The target is an N-acetyltransferase domain-containing protein.

Target sequence: MNMLNYQVVGKTDYASAVEFALYTRHLLFPEIYYGQVPKDLKKFGQYYVNDPLGCFITVKDKNRIIGTIAYRAYDHRFDLNLPLNTVEVIKLFILPEYRRNGIATMLCKMLFSHAEKNEITSLYLHTHPFLPAAEEFWRLQGFDVIKREWIETYDTIHMSKSL

Starting minibinder sequence: MKEELRKQVEELLEEIKKEVNGGEVFDKLKELSDESFFGLVFLIIQINAEILKEVDPEEGEIYKKYKEKLKELYKKYGKKVPEFDN

Predicted starting complex, target first:
């Protein structure tokens, strides 16, 4: 039996959440972390725990984190004309051996519920065409494409969801 | 030489796991290349030493102790200590 424990990260579990996020960031983007310190992980509490526009959710199998999802205040770095209090959805990762078991959908449900309880009505994310399963997944979660553009070296798909 | 450093850092990670609430990911780190392993291990330890100062100072000090041990170990084997503070 796979009893999974879903938790919003509070004042505990900072170290475990940050370790998982750094590890999975390396898996997704092995070139990026060579000497770079991600600001949101360096200031984890500020971005995800102590900010009303922040949330970080873990799922554990027993005591081991096997997946995450998060949002943080969107910095409006792209010209998308989104509401001021939009949050950016990030850090969705499920360990490969746990995929295709509805975990990502459950993490999204918890994240959106947490956003609604905190009176957040606008969510944003971006993804890329080389991840085609990702775009389909986010559409099923109620996100719509609002813009497609080339940024740096990537074709970028901007998506948003109203709650 | 890199093989011996790798072995000693892996042993240090096992010590850390016994003293902290984190460390669950360390077994996964052992699957990485040497360059990724040495960089990511130091980054994780450094960040946890910093973020726990206010939230769990006792655990934060443990990570800080092991950060200093890692620095000494990297220097002993001629590995440049990563500088992540911008």
């Amino acid at each position: 039996m796979n009893m999974l424990n879903y938790q919003v990260v509070g004042k505990t579990d900072y170290a475990s959440a940050v370790e998982f996020a750094l590890y999975t960031r390396h898996l997704l983007f092995p070139e990026i972390y060579y000497g770079q310190v991600p600001k949101d992980l360096k200031k984890f509490g500020q971005y995800y725990v102590n900010d009303p526009l922040g949330c970080f959710i873990t799922v554990k199998d027993k005591n081991r984190i096997i997946g995450t999802i998060a949002y943080r205040a969107y910095d409006h770095r792209f010209d998308l004309n989104l509401p001021l209090n939009t949050v950016e959805v990030i850090k969705l990762f499920i360990l490969p051996e746990y995929r295709r078991n509805g975990i990502a959908t459950m993490l999204c449900k918890m994240l959106f519920s947490h956003a609604e309880k905190n009176e957040i009505t606008s969510l944003y994310l971006h993804t890329h065409p080389f991840l085609p399963a990702a775009e389909e997944f986010w559409r099923l979660q109620g996100f719509d494409v609002i813009k497609r553009e080339w940024i740096e070296t990537y074709d970028t798909i901007h998506m948003s969801k109203s709650l | 030489m890199k093989e011996e450093l790798r072995k000693q850092v892996e042993e240090l990670l096992e010590e850390i796991k016994k003293e902290v609430n984190g460390g669950e990911v360390f077994d996964k780190l052992k699957e990485l290349s040497d360059e990724s392993f040495f960089g990511l291990v130091f980054l994780i330890i450094q960040i946890n030493a910093e973020i726990l100062k206010e939230v769990d100072p006792e655990e934060g000090e443990i990570y800080k102790k092991y950060k200093e041990k890692l620095k000494e170990l990297y220097k002993k084997y001629g590995k440049k200590v990563p500088e992540f503070d911008n």

All structures and effects described here came from computation, and none was measured in an experiment.

The first step changed binder Glu24 to Thr, in a loop where the glutamate only grazed target Ser16, Glu19, Asn63, Arg64 and Ile65. Predicted affinity rose, and this design became the parent. Thr24 lay against target Asn63 and Ile65 and made a backbone hydrogen bond to Glu19. The shorter side chain probably fitted better, and removing a negative charge near target Glu19 may also have helped.

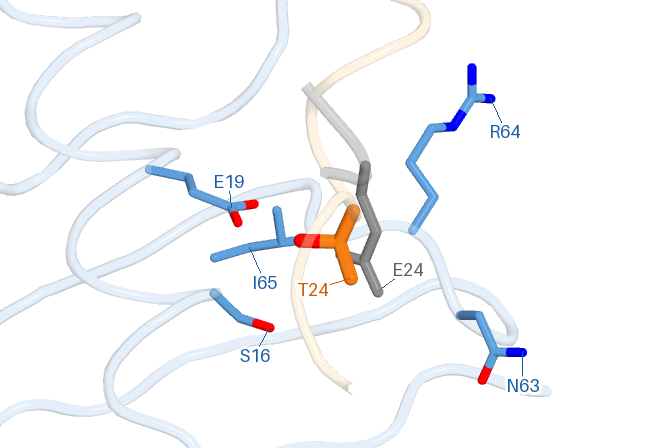
Binder Glu24 to Thr, with the old side chain in gray, the new one in orange, and target Ser16, Glu19, Asn63, Arg64 and Ile65 in blue. Each close-up shows one of several predicted models, with close polar atoms joined by dashes; the discussion ignores those that don't recur across predictions.

In the binder's second helix, Leu29 rested against target Tyr23. Changing Leu29 to His was computed to be unfavorable, so the parent was kept. Histidine found no steady partner, and binder Leu32 lost its contact with target His26. The polar ring was probably a poor substitute for leucine against the tyrosine.

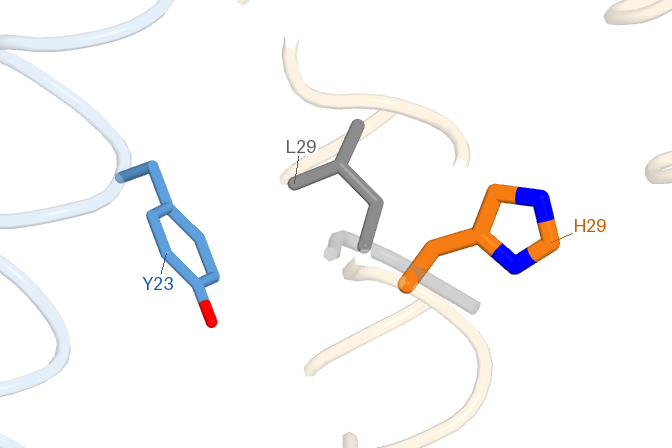
Binder Leu29 to His, beside target Tyr23.

Next came Ile47 to His in the binder's third helix, where isoleucine touched target Val37. Predicted binding stayed about the same, and the replacement was not kept. Histidine reached target Leu22, Val37 and Lys42 and hydrogen-bonded to the backbone of Leu41. However, binder Leu32 and Leu43 lost contacts with target His26 and Leu22, respectively, which may have cancelled the gains.

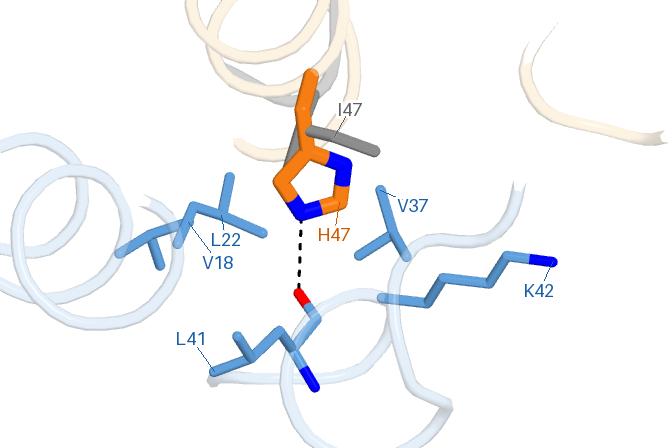
Binder Ile47 to His, among target Val18, Leu22, Val37, Leu41 and Lys42.

Gly22 to Trp altered a binder loop residue that lightly touched target Ala15, Ser16 and Glu19. Computed binding went down, and glycine stayed. Tryptophan merely brushed target Glu19, and the backbone hydrogen bond from binder Thr24 to that residue disappeared. The loop may need glycine's small size or flexibility to present its backbone.

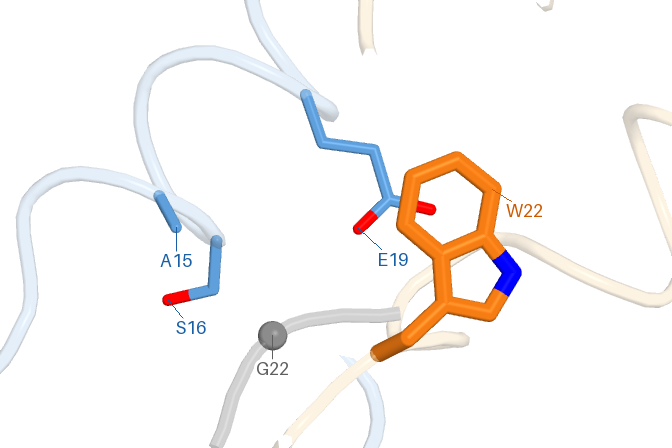
Binder Gly22 to Trp, near target Ala15, Ser16 and Glu19.

In the binder's tail, Phe84 lay against target Tyr34 and Val37. Changing Phe84 to Met left predicted affinity essentially unchanged, and the parent stood. Methionine touched target Val37 and Lys42, and binder Asp85 gained a backbone hydrogen bond to that lysine, while binder Leu43 parted from target Leu22. This looked like an even trade.

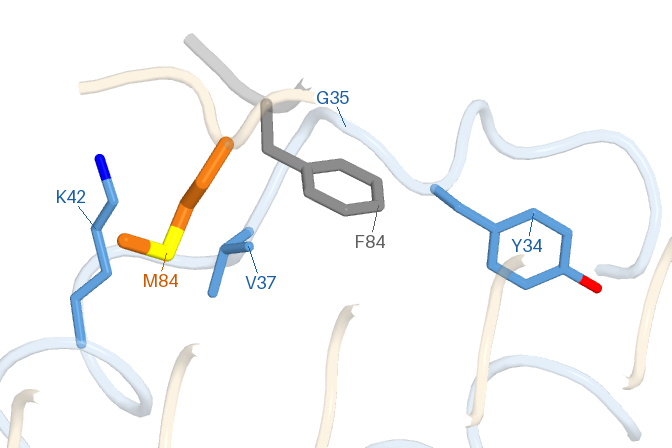
Binder Phe84 to Met, with target Tyr34, Gly35, Val37 and Lys42.

The following step, binder Phe84 to Val, removed the same ring from target Tyr34 and Val37. It was computed to be roughly neutral, and phenylalanine remained. Valine retained only the Val37 contact. Together, the two replacements suggested that an aromatic ring was dispensable here.

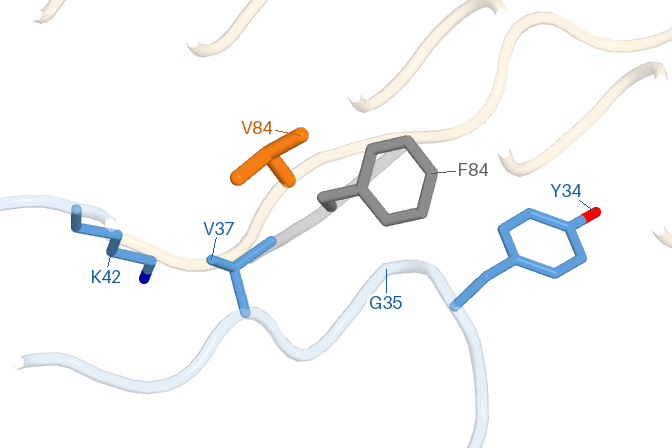
Binder Phe84 to Val, with target Tyr34, Gly35, Val37 and Lys42.

Ser36, in the binder's third helix, both touched and hydrogen-bonded to target His26. Ser36 to Met was predicted to weaken binding and was dropped. Methionine kept the contact without the hydrogen bond, and binder Leu40 lost touch with target Leu22. These losses apparently outweighed a new salt bridge between binder Asp85 and target Lys42.

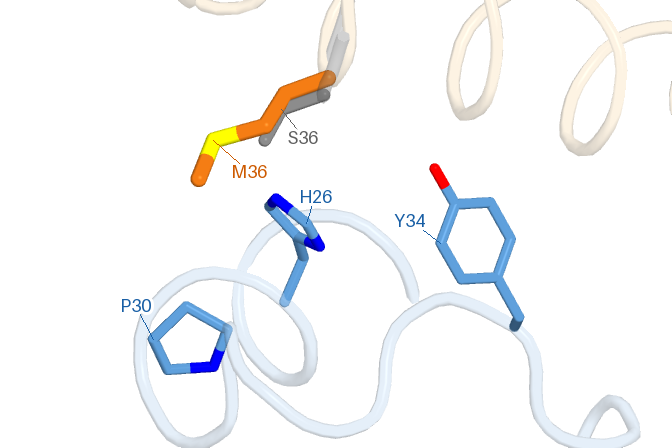
Binder Ser36 to Met, near target His26, Pro30 and Tyr34.

Val25 to Leu enlarged a binder loop residue that sat against target Glu19 and Tyr23. Computed binding hardly moved, so valine was retained. Leucine added contacts with target Phe20 and Arg64 and a backbone hydrogen bond to Glu19. Meanwhile, binder Thr24, Asn48 and Tyr63 lost their hydrogen bonds to that glutamate, so the extra packing was probably offset by a disturbed polar network.

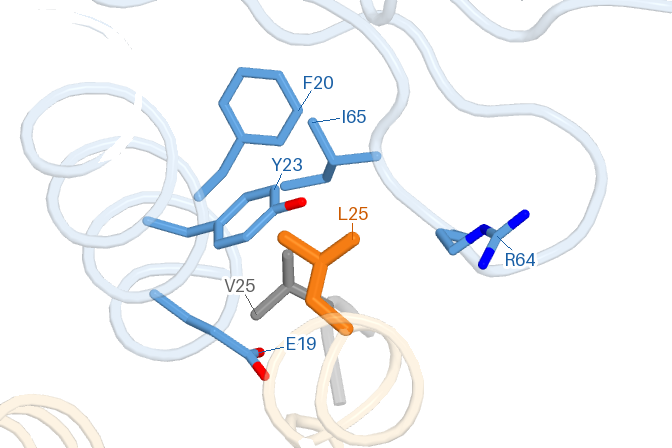
Binder Val25 to Leu, among target Glu19, Phe20, Tyr23, Arg64 and Ile65.

Binder Phe26, in the second helix, made only a glancing contact with target Glu19. With Phe26 to Leu, predicted binding was weaker, and the parent was kept. Leucine had no steady target contact, and binder Thr24 again lost its backbone hydrogen bond to target Glu19. The phenylalanine may have acted indirectly, by supporting the adjacent loop.

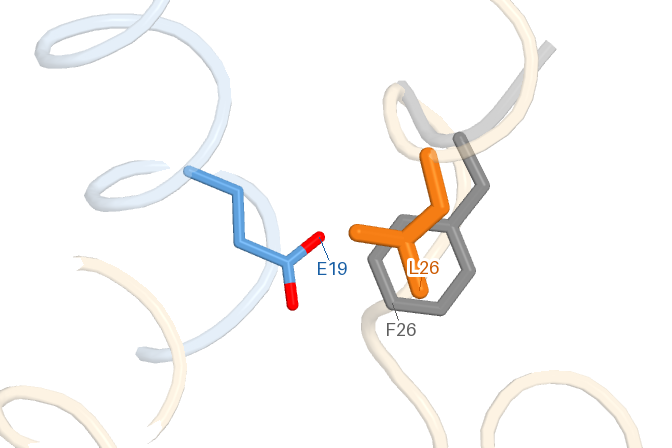
Binder Phe26 to Leu, beside target Glu19.

Glu59 to Gln removed a charge from the binder's fourth helix, at a position that just reached target Ala15. Predicted affinity held level, and the replacement was set aside. Glutamine made no lasting contact, although binder Ile47 regained one with target Leu22. This peripheral charge seemed to matter little.

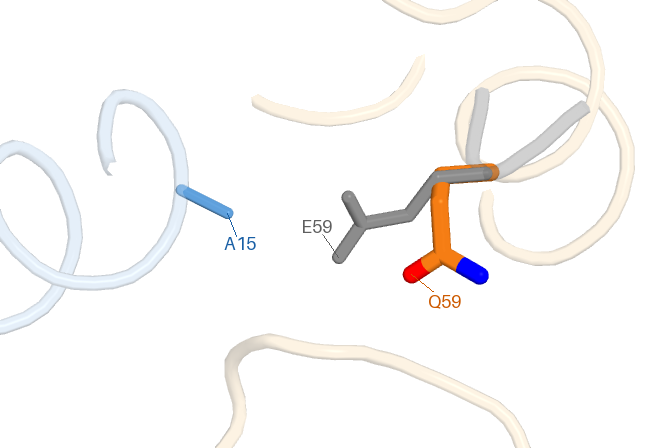
Binder Glu59 to Gln, near target Ala15.

In the same helix, binder Tyr63 leaned on target Ala15 and hydrogen-bonded to target Glu19. Predicted affinity fell with Tyr63 to Asp, so tyrosine stayed. Aspartate made neither interaction. It was probably too short to span the gap, and its carboxylate could not replace the hydroxyl as a donor to glutamate.

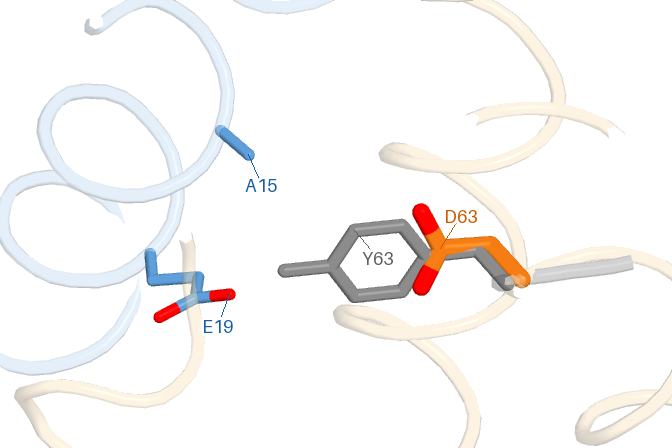
Binder Tyr63 to Asp, with target Ala15 and Glu19.

Val55 to Trp changed a residue of the binder's third helix that met target Lys11 and Tyr14. The replacement was computed to be unfavorable and was discarded. Tryptophan touched the same residues, so the contacts did not explain the result.

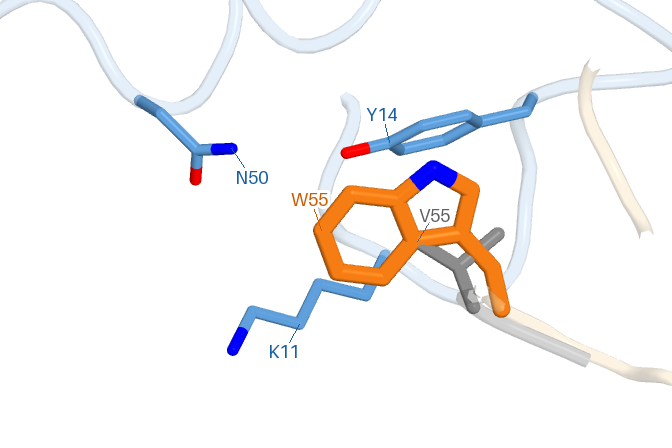
Binder Val55 to Trp, near target Lys11, Tyr14 and Asn50.

Also in the third helix, binder Leu43 rested on target Leu22. Leu43 to Val was predicted to strengthen binding, and it joined Thr24 in a new parent. Valine contacted target Tyr34 instead. Elsewhere, binder Leu32 reached target Tyr23, and binder Glu83 and Asp85 gained backbone hydrogen bonds to target Tyr33 and Lys42, respectively. Binder Lys28 also no longer sat close to the like charge of target Arg64. The smaller side chain may have let the binder settle more comfortably across the surface.

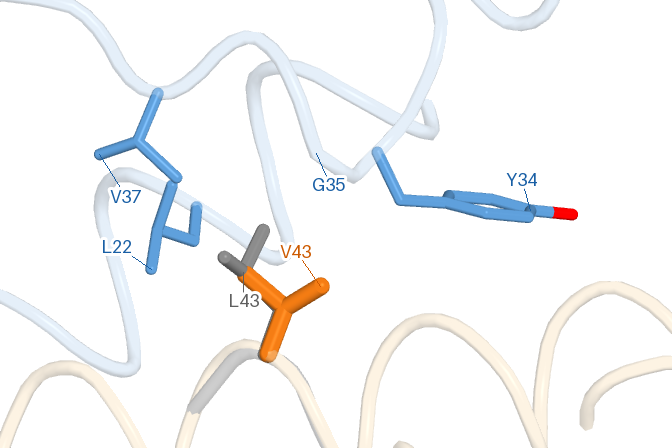
Binder Leu43 to Val, among target Leu22, Tyr34, Gly35 and Val37.

In this parent, the binder loop residue Leu32 lay against target Tyr23 and His26. Computed binding went down with Leu32 to Lys, and leucine was retained. Lysine only skimmed target His26 and Leu27. Binder Ser36 lost its packing against that histidine, and binder Thr24 lost a hydrogen bond to target Ser16 and contact with target Ile65. This aromatic patch probably preferred a nonpolar partner.

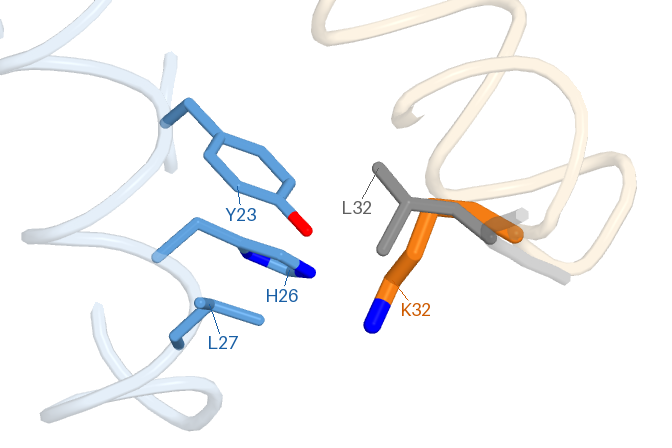
Binder Leu32 to Lys, with target Tyr23, His26 and Leu27.

Leu40 to Met was tried in the binder's third helix, where leucine touched target Leu22 and His26. Predicted binding was much the same, and the parent stood. Methionine preserved both contacts and added target Tyr34, while binder Leu32 lost target Tyr23. Either hydrophobic side chain appeared able to fill this site.

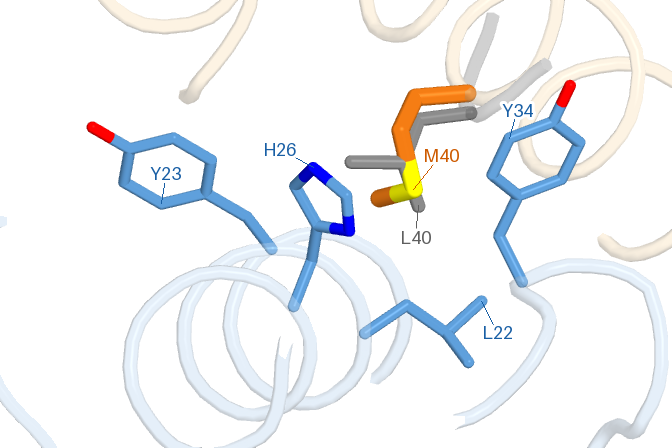
Binder Leu40 to Met, among target Leu22, Tyr23, His26 and Tyr34.

Another step changed binder Leu29 to Tyr, where leucine still rested against target Tyr23. Predicted affinity fell sharply, and the replacement was rejected. Tyrosine kept that contact, but binder Thr24 lost its hydrogen bonds to target Ser16 and Glu19 and its contact with target Ile65. Binder Lys28 also came close to target Arg64 again. Taken with the histidine result, this suggested that rings fitted poorly here and disturbed neighboring contacts.

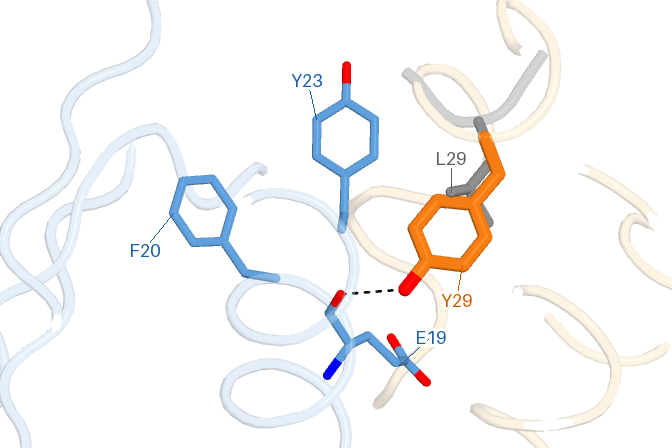
Binder Leu29 to Tyr, near target Glu19, Phe20 and Tyr23.

Glu83 to Arg reversed a charge in the binder's tail, at a residue with a backbone hydrogen bond to target Tyr33. Computed binding showed little change, and glutamate stayed. Arginine kept the bond, and binder Phe84 gained contact with target Val37. An interaction made through the backbone plausibly depended little on the side chain.

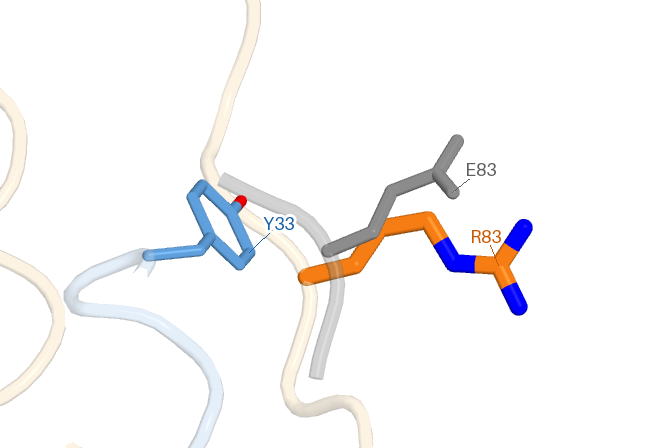
Binder Glu83 to Arg, beside target Tyr33.

The best design overall carried Glu24 to Thr and Leu43 to Val. Its predicted binding was far stronger than that of the starting design, and its interface was modelled with confidence.

Final sequence: MKEELRKQVEELLEEIKKEVNGGTVFDKLKELSDESFFGLVFVIIQINAEILKEVDPEEGEIYKKYKEKLKELYKKYGKKVPEFDN

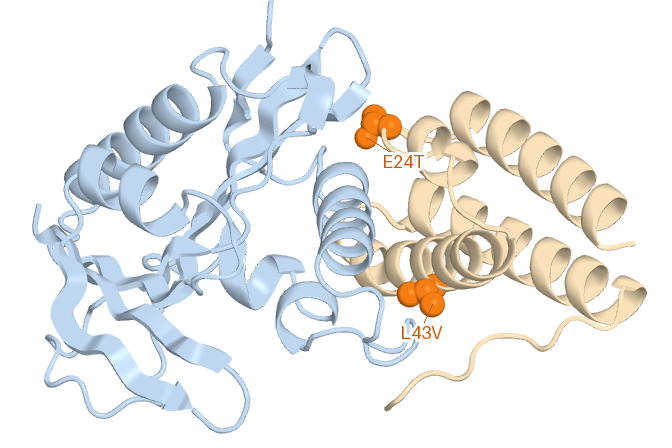
The whole final complex, with the target in pale blue, the binder in pale orange, and the changed binder side chains Thr24 and Val43 as orange spheres.

Overall, the predictions favored a binder that surrounded target Glu19 with hydrogen bonds, from the backbone of binder Gly23 and Thr24 and the side chains of binder Asn48 and Tyr63. At binder position 24, small, neutral threonine was preferred to glutamate, and binder Gly22 and Phe26 appeared to support that loop. Target His26 was suited by a small hydrogen-bonding partner, binder Ser36. The final model also paired binder Asp27 and Lys28 with the opposite charges of target Arg64 and Glu97.

For packing, the predictions favored aliphatic side chains of modest size. Binder Val25, Leu29 and Leu32 gathered around target Tyr23, while binder Leu40, Val43, Ile44, Ile47, Ile51 and Val55 covered a surface that included target Tyr14, Leu22, Tyr34 and Val37, with valine preferred to leucine at binder position 43. Binder positions 25, 40, 47, 59, 83 and 84 tolerated the replacements tried without a clear computed gain. The binder changes that the predictions argued against were tryptophan at 22 or 55, leucine at 26, lysine at 32, methionine at 36, aspartate at 63, and a ring at 29, above all tyrosine.